Client: The target is a T9SS type A sorting domain-containing protein from Bacteroidota, and the sequence may be only one domain of it. Domains of this kind mark proteins for export through the type IX secretion system. The binder is a 93-residue minibinder.
Target sequence: MPDTEDALNAFLGNGLFLVNLPKYFFDEELQFNLVNVAGERIWQNESVGQPSMIFEMGQIPTGFYILTVSSGKLKRSTLVLSNQGY
Starting binder: MSPFEILMENAAEKIKELFEMVDDDDVSEEELERRLEEIFNAILRDLRTYREENGGEGSEEEEEFLEIMEEGLPSNFEQLKEVIRERRRRRRQ

This is the structural model for those sequences.
Amino acid sequence: MPDTEDALNAFLGNGLFLVNLPKYFFDEELQFNLVNVAGERIWQNESVGQPSMIFEMGQIPTGFYILTVSSGKLKRSTLVLSNQGY
Amino acid sequence: MSPFEILMENAAEKIKELFEMVDDDDVSEEELERRLEEIFNAILRDLRTYREENGGEGSEEEEEFLEIMEEGLPSNFEQLKEVIRERRRRRRQ
Repeated sequence: MPDTEDALNAFLGNGLFLVNLPKYFFDEELQFNLVNVAGERIWQNESVGQPSMIFEMGQIPTGFYILTVSSGKLKRSTLVLSNQGY
Repeated sequence: MSPFEILMENAAEKIKELFEMVDDDDVSEEELERRLEEIFNAILRDLRTYREENGGEGSEEEEEFLEIMEEGLPSNFEQLKEVIRERRRRRRQ
């Protein structure tokens, strides 16, 4: 089954952070926060939402993280796997 | 490190081991797929066990992280399979 374009999902690899946004984030001013298991914000960005976004990301330890994307009252989170130690 | 952080570090170590196998030309795709499935099941099982044994004792932040992780692992591993397949395909060129 193909993923719907209305789902927030993301992947982090090879120094790039790829984020696919659901439609309700398109053209909105968004705040992106990436947090580690300790709850520390290790990356943030403020950008206008586009269906598919790519960010340059520094070295992030291999592991699991949570991306949170917010716009006004709306907030969505998704799991992100980092393979930077690869 | 807290027990929660130890759980996450162990999961990360398994992922590192998998990617070391990806770069090893002597490891077949079948061995990689088998190891990936073992790692997925091990991480998911450890996560569920941790939640059963520690439910209600962790912070709200830890519980939210664990919930999001448990829900997201299947799709993350399906994407990981595609990453592995693409990386191996490039090496054969």
What does the site look like?

Consultant: It is mostly the edge of a β-sheet. Target strand residues A10, F11, G63, F64, I66 and S77 to L81 give a largely greasy surface with exposed backbone, and loops around V37, T62 and N83 to G85 frame it. Two binder helices do most of the work. In helix 1, F4 and M8 pack on target V37, A11 and I15 on target F64, and F19 on target N83. In helix 3, F65, I68, M69 and L73 cover target F64, I66 and L79, while N76 hydrogen-bonds to the backbone of target L81. Structures and outcomes alike are computed: the effects on binding are presumably fair guesses by a model, and nobody has measured them.

Client: Take the first round, with three replacements together: A12N, I39V and L80F. What do the old residues do?

Consultant: A12, in helix 1, only grazes target T62 and G63. I39, in helix 2, has no steady contact with the target, and L80, in helix 3, packs on target L81. The trio ranks better and becomes the baseline. N12 now packs on target V37 and hydrogen-bonds to the backbone of target F64, and F80 reaches both L79 and L81. The likely reason is added polar and aromatic contact, but the binder also shifts on the target, so the gain can't be divided among the three.

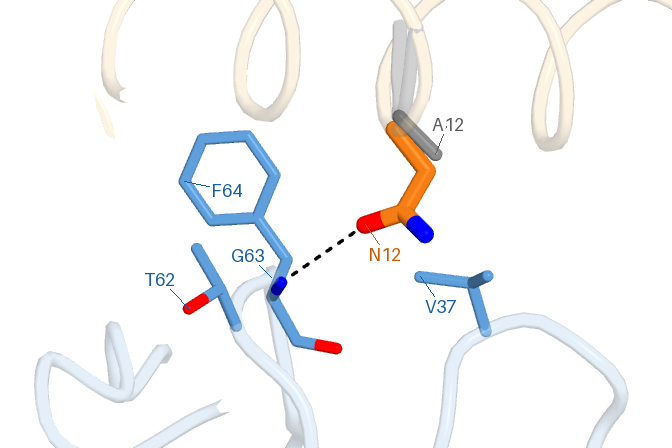
A12N beside target V37, T62, G63 and F64, with the old side chain in gray, the new one in orange and the target's residues in blue. Throughout, dashed lines are the polar contacts of just the one model drawn; the description keeps to bonds found in a majority of the models.

Client: On that baseline, consider F19I, N76F and R87N.

Consultant: F19 packs on target T62 and L81. N76 lightly touches T78 and L79, and R87 brushes T62 and N83. Together the replacements rank far worse, so the baseline stays. The model finds no reliable placement for this variant, which leaves no new contacts to read. One possible factor is the loss of a polar side chain at N76, beside exposed strand backbone, but nothing here isolates it.

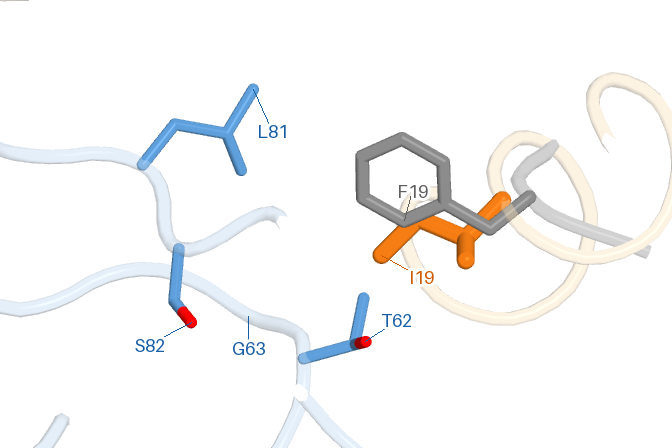
F19I beside target T62, G63, L81 and S82.

Client: And I15E with N76Y and R87Y?

Consultant: I15 sits in helix 1 against the ring of target F64; N76 and R87 have the light contacts just described. This set is inferior by the score, and by a wide margin, so it is dropped. Again the predicted placement is too uncertain to interpret. I15E puts a negative charge where a greasy side chain meets an aromatic ring, a plausible cause of trouble, though its two companions may share the blame.

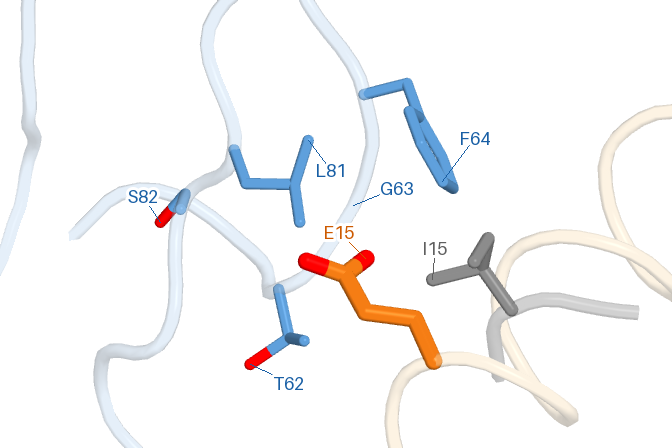
I15E beside target T62, G63, F64, L81 and S82.

Client: Next come three replacements in helix 3: G72L, L73Y and F80Y.

Consultant: G72 barely meets target L79, L73 packs on F64 and L79, and F80 packs on L79 and L81. The combination is predicted to weaken binding greatly, and the baseline is unchanged. No trustworthy arrangement emerges, so the contacts can't explain the result. Size is one suspect: G72L puts a bulky side chain where there was none, close to the target. The two tyrosines also bring hydroxyl groups to greasy positions.

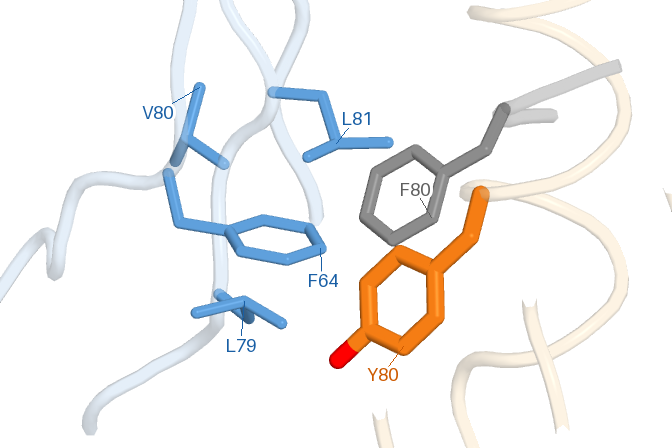
F80Y beside target F64, L79, V80 and L81.

Client: What about a single replacement, N12I?

Consultant: N12 packs on target V37 and hydrogen-bonds to the backbone of target F64. Replacing it ranks worse, a plain loss rather than a collapse, and N12 stays. I12 only skims T62, G63 and F64. Some neighbors gain contacts, with I15 reaching T62 and F65 reaching F64, yet these don't make up the difference. Because this replacement stands alone, the loss belongs to it. Isoleucine can't make the side-chain hydrogen bond, which is the likely reason.

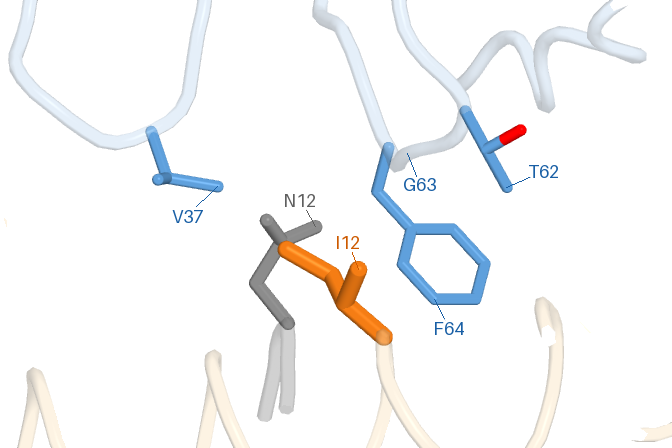
N12I beside target V37, T62, G63 and F64.

Client: I15L and G72V, then. Both look conservative.

Consultant: I15 packs on target F64, and G72 just touches L79. Small as they look, the pair ranks far worse and is not kept. The model commits to no clear placement. G72V adds bulk at a tight spot, as G72L does, so crowding there is a reasonable suspicion. I15L may contribute too, since leucine is shaped differently from isoleucine, and this round can't separate them.

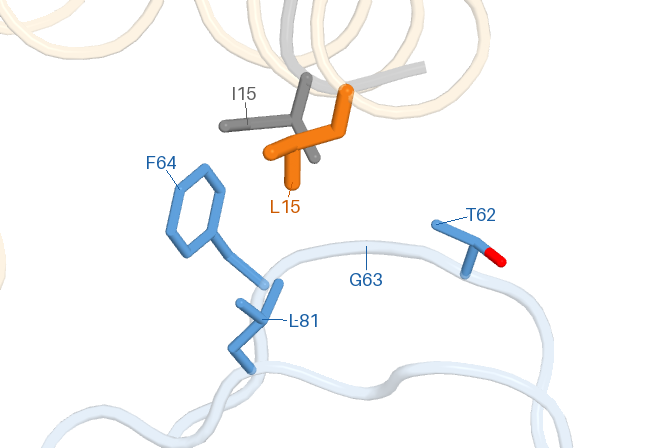
I15L beside target T62, G63, F64 and L81.

Client: Now F19K alone, a charge in place of an aromatic ring.

Consultant: F19 packs on target T62 and L81. The score barely moves, so the baseline keeps F19. K19 holds on to T62, adds Q84 and G85, and hydrogen-bonds to the backbone of G85. N76 also gains hydrogen bonds to the backbone of L79 and L81. The likely reading is an even trade: greasy contact with L81 is given up for polar contact with the loop.

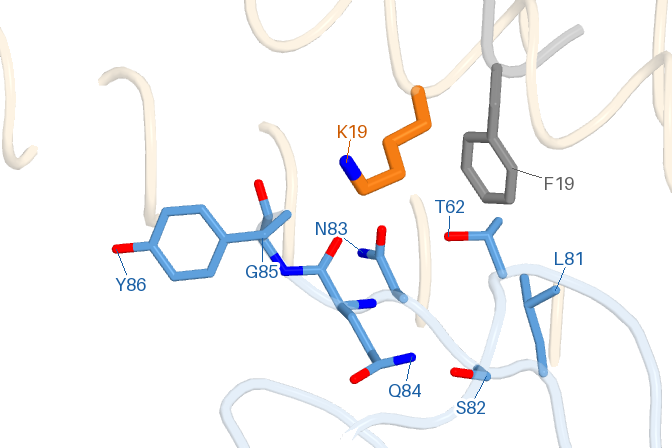
F19K beside target T62, L81, S82, N83, Q84, G85 and Y86.

Client: R51K, F65Y and M69K together?

Consultant: R51, in helix 2, has no steady contact with the target. F65 packs on target N36, V37 and I66, and M69 on F64 and L79. The set is predicted to weaken binding severely, and the baseline stands. Its placement is unresolved. M69K is the natural suspect, since it sets a positive charge between two greasy target residues, but F65Y changes a contact residue as well.

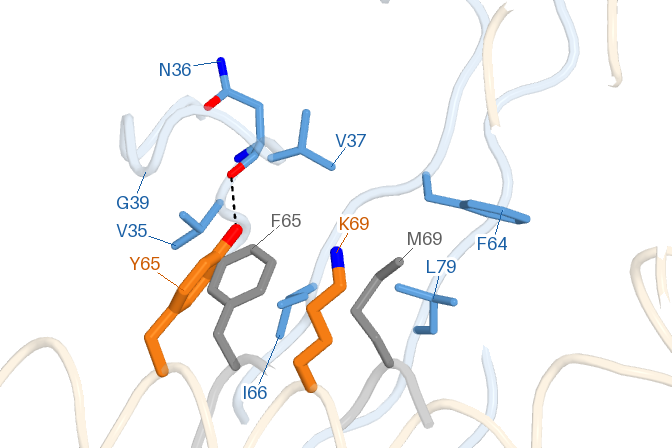
F65Y and M69K beside target V35, N36, V37, G39, F64, I66 and L79.

Client: Position 19 comes up again, now as F19R with I15V.

Consultant: As before, I15 packs on target F64, and F19 on T62 and L81. The pair is superior by the score and becomes the new baseline. V15 touches T62, F64 and L81. R19 packs on T62, N83 and G85 and hydrogen-bonds to the backbone of N83, while N76 gains its hydrogen bonds to L79 and L81. A long, polar side chain plausibly suits this loop, but how much V15 adds is unknown.

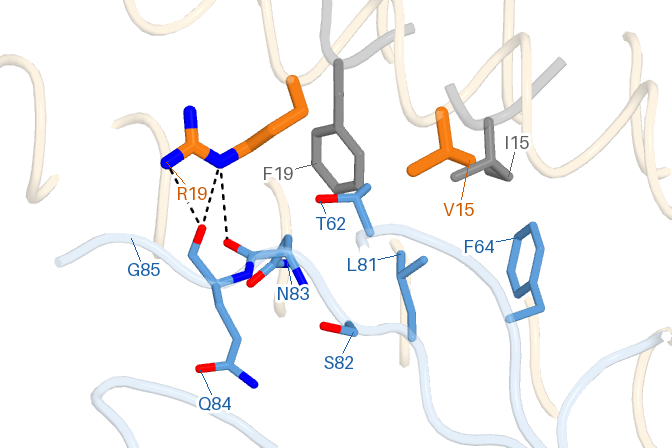
F19R and I15V beside target T62, F64, L81, S82, N83, Q84 and G85.

Client: E5L is next, near the start of helix 1.

Consultant: E5 makes no steady contact with the target. Replacing it ranks better, and L5 joins the baseline. It packs on target V37 and A38, two small greasy loop residues. As the only replacement, it earns the credit, probably by turning an idle charged position into a greasy contact.

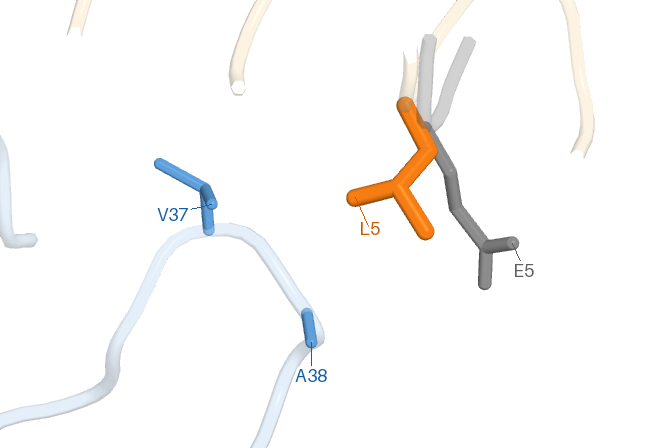
E5L beside target V37 and A38.

Client: S59T lies in a binder loop. Does it matter?

Consultant: S59 has no steady contact with the target. The result is about level, so S59 remains. T59 doesn't touch the target either. R19 loses its packing on G85, with no visible effect on the ranking. A small change away from the interface would be expected to do little.

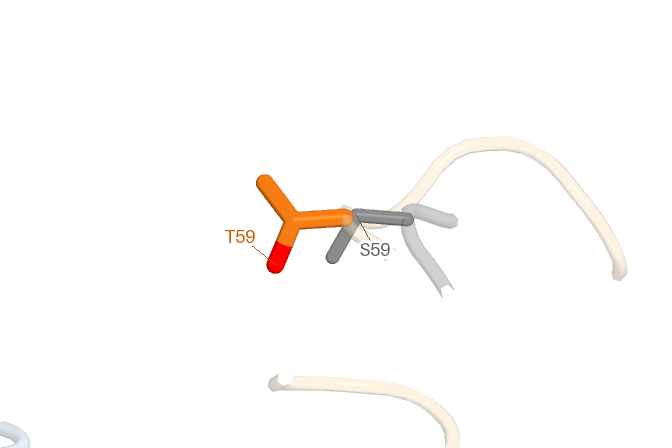
S59T, with no target residue close enough to be drawn.

Client: Back in helix 3: I68Q, Q79P and R87H.

Consultant: I68 packs on target I66, T78 and L79, Q79 packs on F11, and R87 makes only slight contact with N14. Together they rank far worse, and none is kept. The complex has no dependable predicted form. Two causes are plausible: I68Q puts a polar group on a greasy patch, and Q79P places a proline, which disrupts helices, inside helix 3. The round doesn't say which matters more.

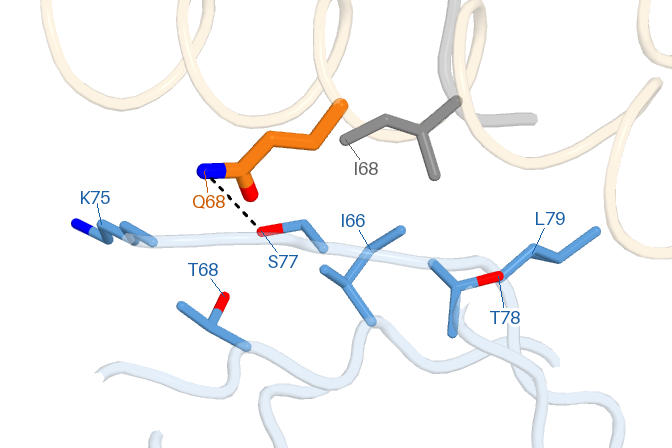
I68Q beside target I66, T68, K75, S77, T78 and L79.

Client: E9Y and K16R, both in helix 1?

Consultant: E9 lightly touches target V37, and K16 lightly touches T62. Neither gain nor loss shows in the ranking, so both originals stay. Y9 does pack on V37, but L5 loses its own packing there. R16 turns to Y86. The new tyrosine contact seems to replace one the baseline already has.

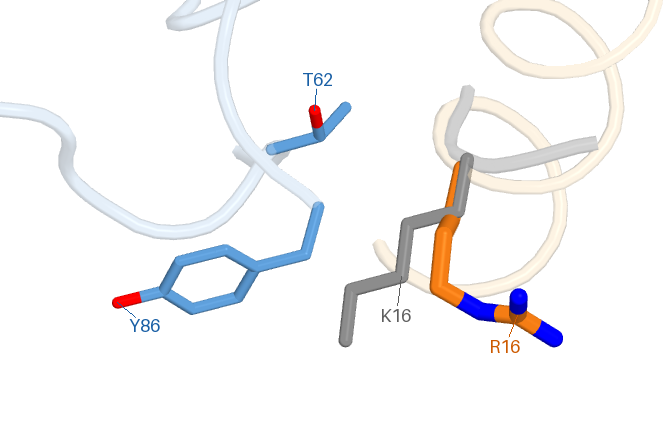
K16R beside target T62 and Y86.

Client: Then E33L, F65L and M69W.

Consultant: E33, in helix 2, has no steady contact with the target. F65 packs on target V37 and I66, and M69 on F64 and L79. The trio is predicted to strengthen binding and becomes the baseline. L65 keeps I66 but gives up V37, which E9 now covers. W69 still packs on F64 and L79, and L33 stays off the target. The broad aromatic ring of W69 may suit that greasy pair, but the three aren't tested apart.

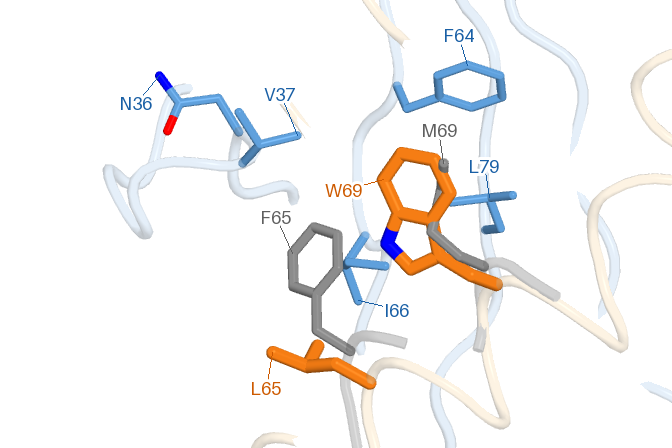
M69W and F65L beside target N36, V37, F64, I66 and L79.

Client: Does a larger side chain help at V83F?

Consultant: V83, late in helix 3, packs on target F11. The ranking hardly changes, and V83 stays. F83 leaves F11 and packs on N83 of the target instead. One contact is swapped for another, which may be why the extra size brings no benefit.

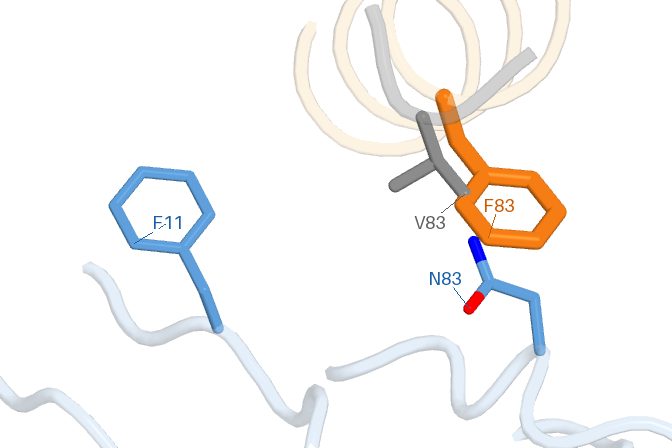
V83F beside target F11 and N83.

Client: K16R returns, with E63R and W69P.

Consultant: K16 packs on target T62, E63 has no steady contact, and W69 packs on F64 and L79. This set is far inferior by the score and is discarded. Here the placement can be read: R16 packs on T62 and hydrogen-bonds to its backbone, R63 stays clear of the target, and P69 touches nothing steadily. M8 moves onto F64 and L79, without rescuing the ranking. Losing the tryptophan contact, with a proline inside a helix, is the likeliest cause.

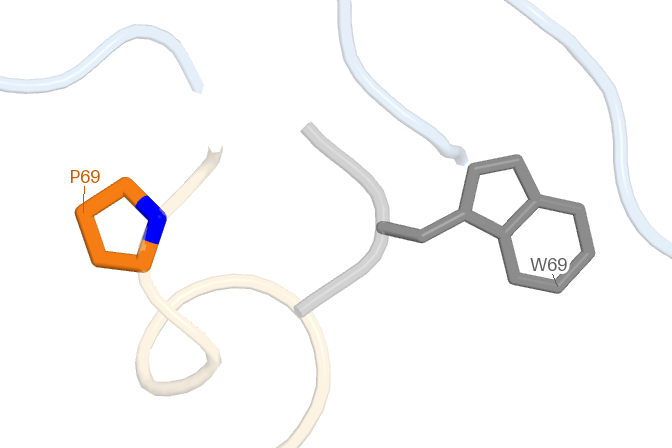
W69P, with no target residue close enough to be drawn.

Client: And R19K with I68N and R87F?

Consultant: R19 packs on target T62, N83 and G85 and hydrogen-bonds to the backbone of N83. I68 packs on S77, T78 and L79, and R87 has no steady contact. The trio ranks far worse, so the baseline holds. No firm placement is predicted. I68N is a fair suspect, because it again puts a polar side chain on a greasy patch, but the others can't be cleared.

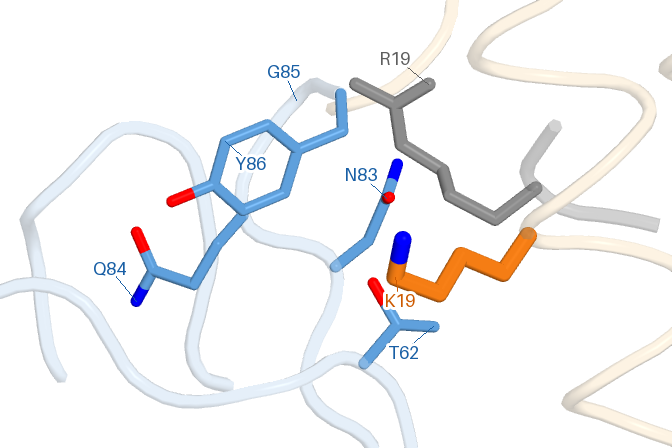
R19K beside target T62, N83, Q84, G85 and Y86.

Client: Which design is best overall, then?

Consultant: The one carrying E33L, F65L and M69W on top of the earlier accepted replacements. It ranks far better than the starting binder, and its interface is predicted with confidence.
Final binder: MSPFLILMENANEKVKELREMVDDDDVSEEELLRRLEEVFNAILRDLRTYREENGGEGSEEEEELLEIWEEGLPSNFEQFKEVIRERRRRRRQ

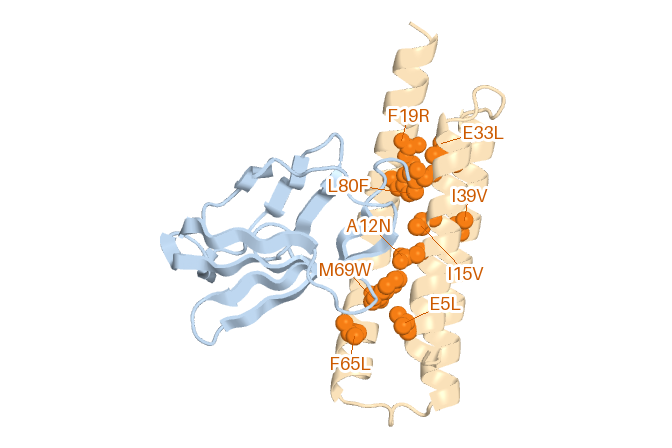
The whole final complex, with the target in pale blue, the binder in pale orange and the side chains that differ from the start as orange spheres.

Client: What does this target want from a binder?

Consultant: The predictions favor a greasy core with polar side chains at chosen points. Target F64 and L79 want large greasy partners: W69 and L73 fill that role, and the sets with lysine or proline at 69 fare badly. I68 should probably stay greasy, since both sets that make it polar fail. At 15, valine or isoleucine fits beside F64; glutamate and leucine appear only in failing sets.

Around V37, a greasy residue such as L5 helps. N12 is the clearest polar need, because its loss alone costs rank and its side chain reaches the backbone of F64. N76 likewise bonds to the backbone of L79 and L81, and aromatic replacements there appear only in failing sets. Near T62, N83 and G85, a long positive side chain fits: lysine matches phenylalanine, and arginine comes with a gain, though paired with V15.

It also seems wise to keep G72 small and prolines out of helix 3. Those cautions rest on combined replacements, so they are leads to test singly. Whether any of these designs really binds is still unknown.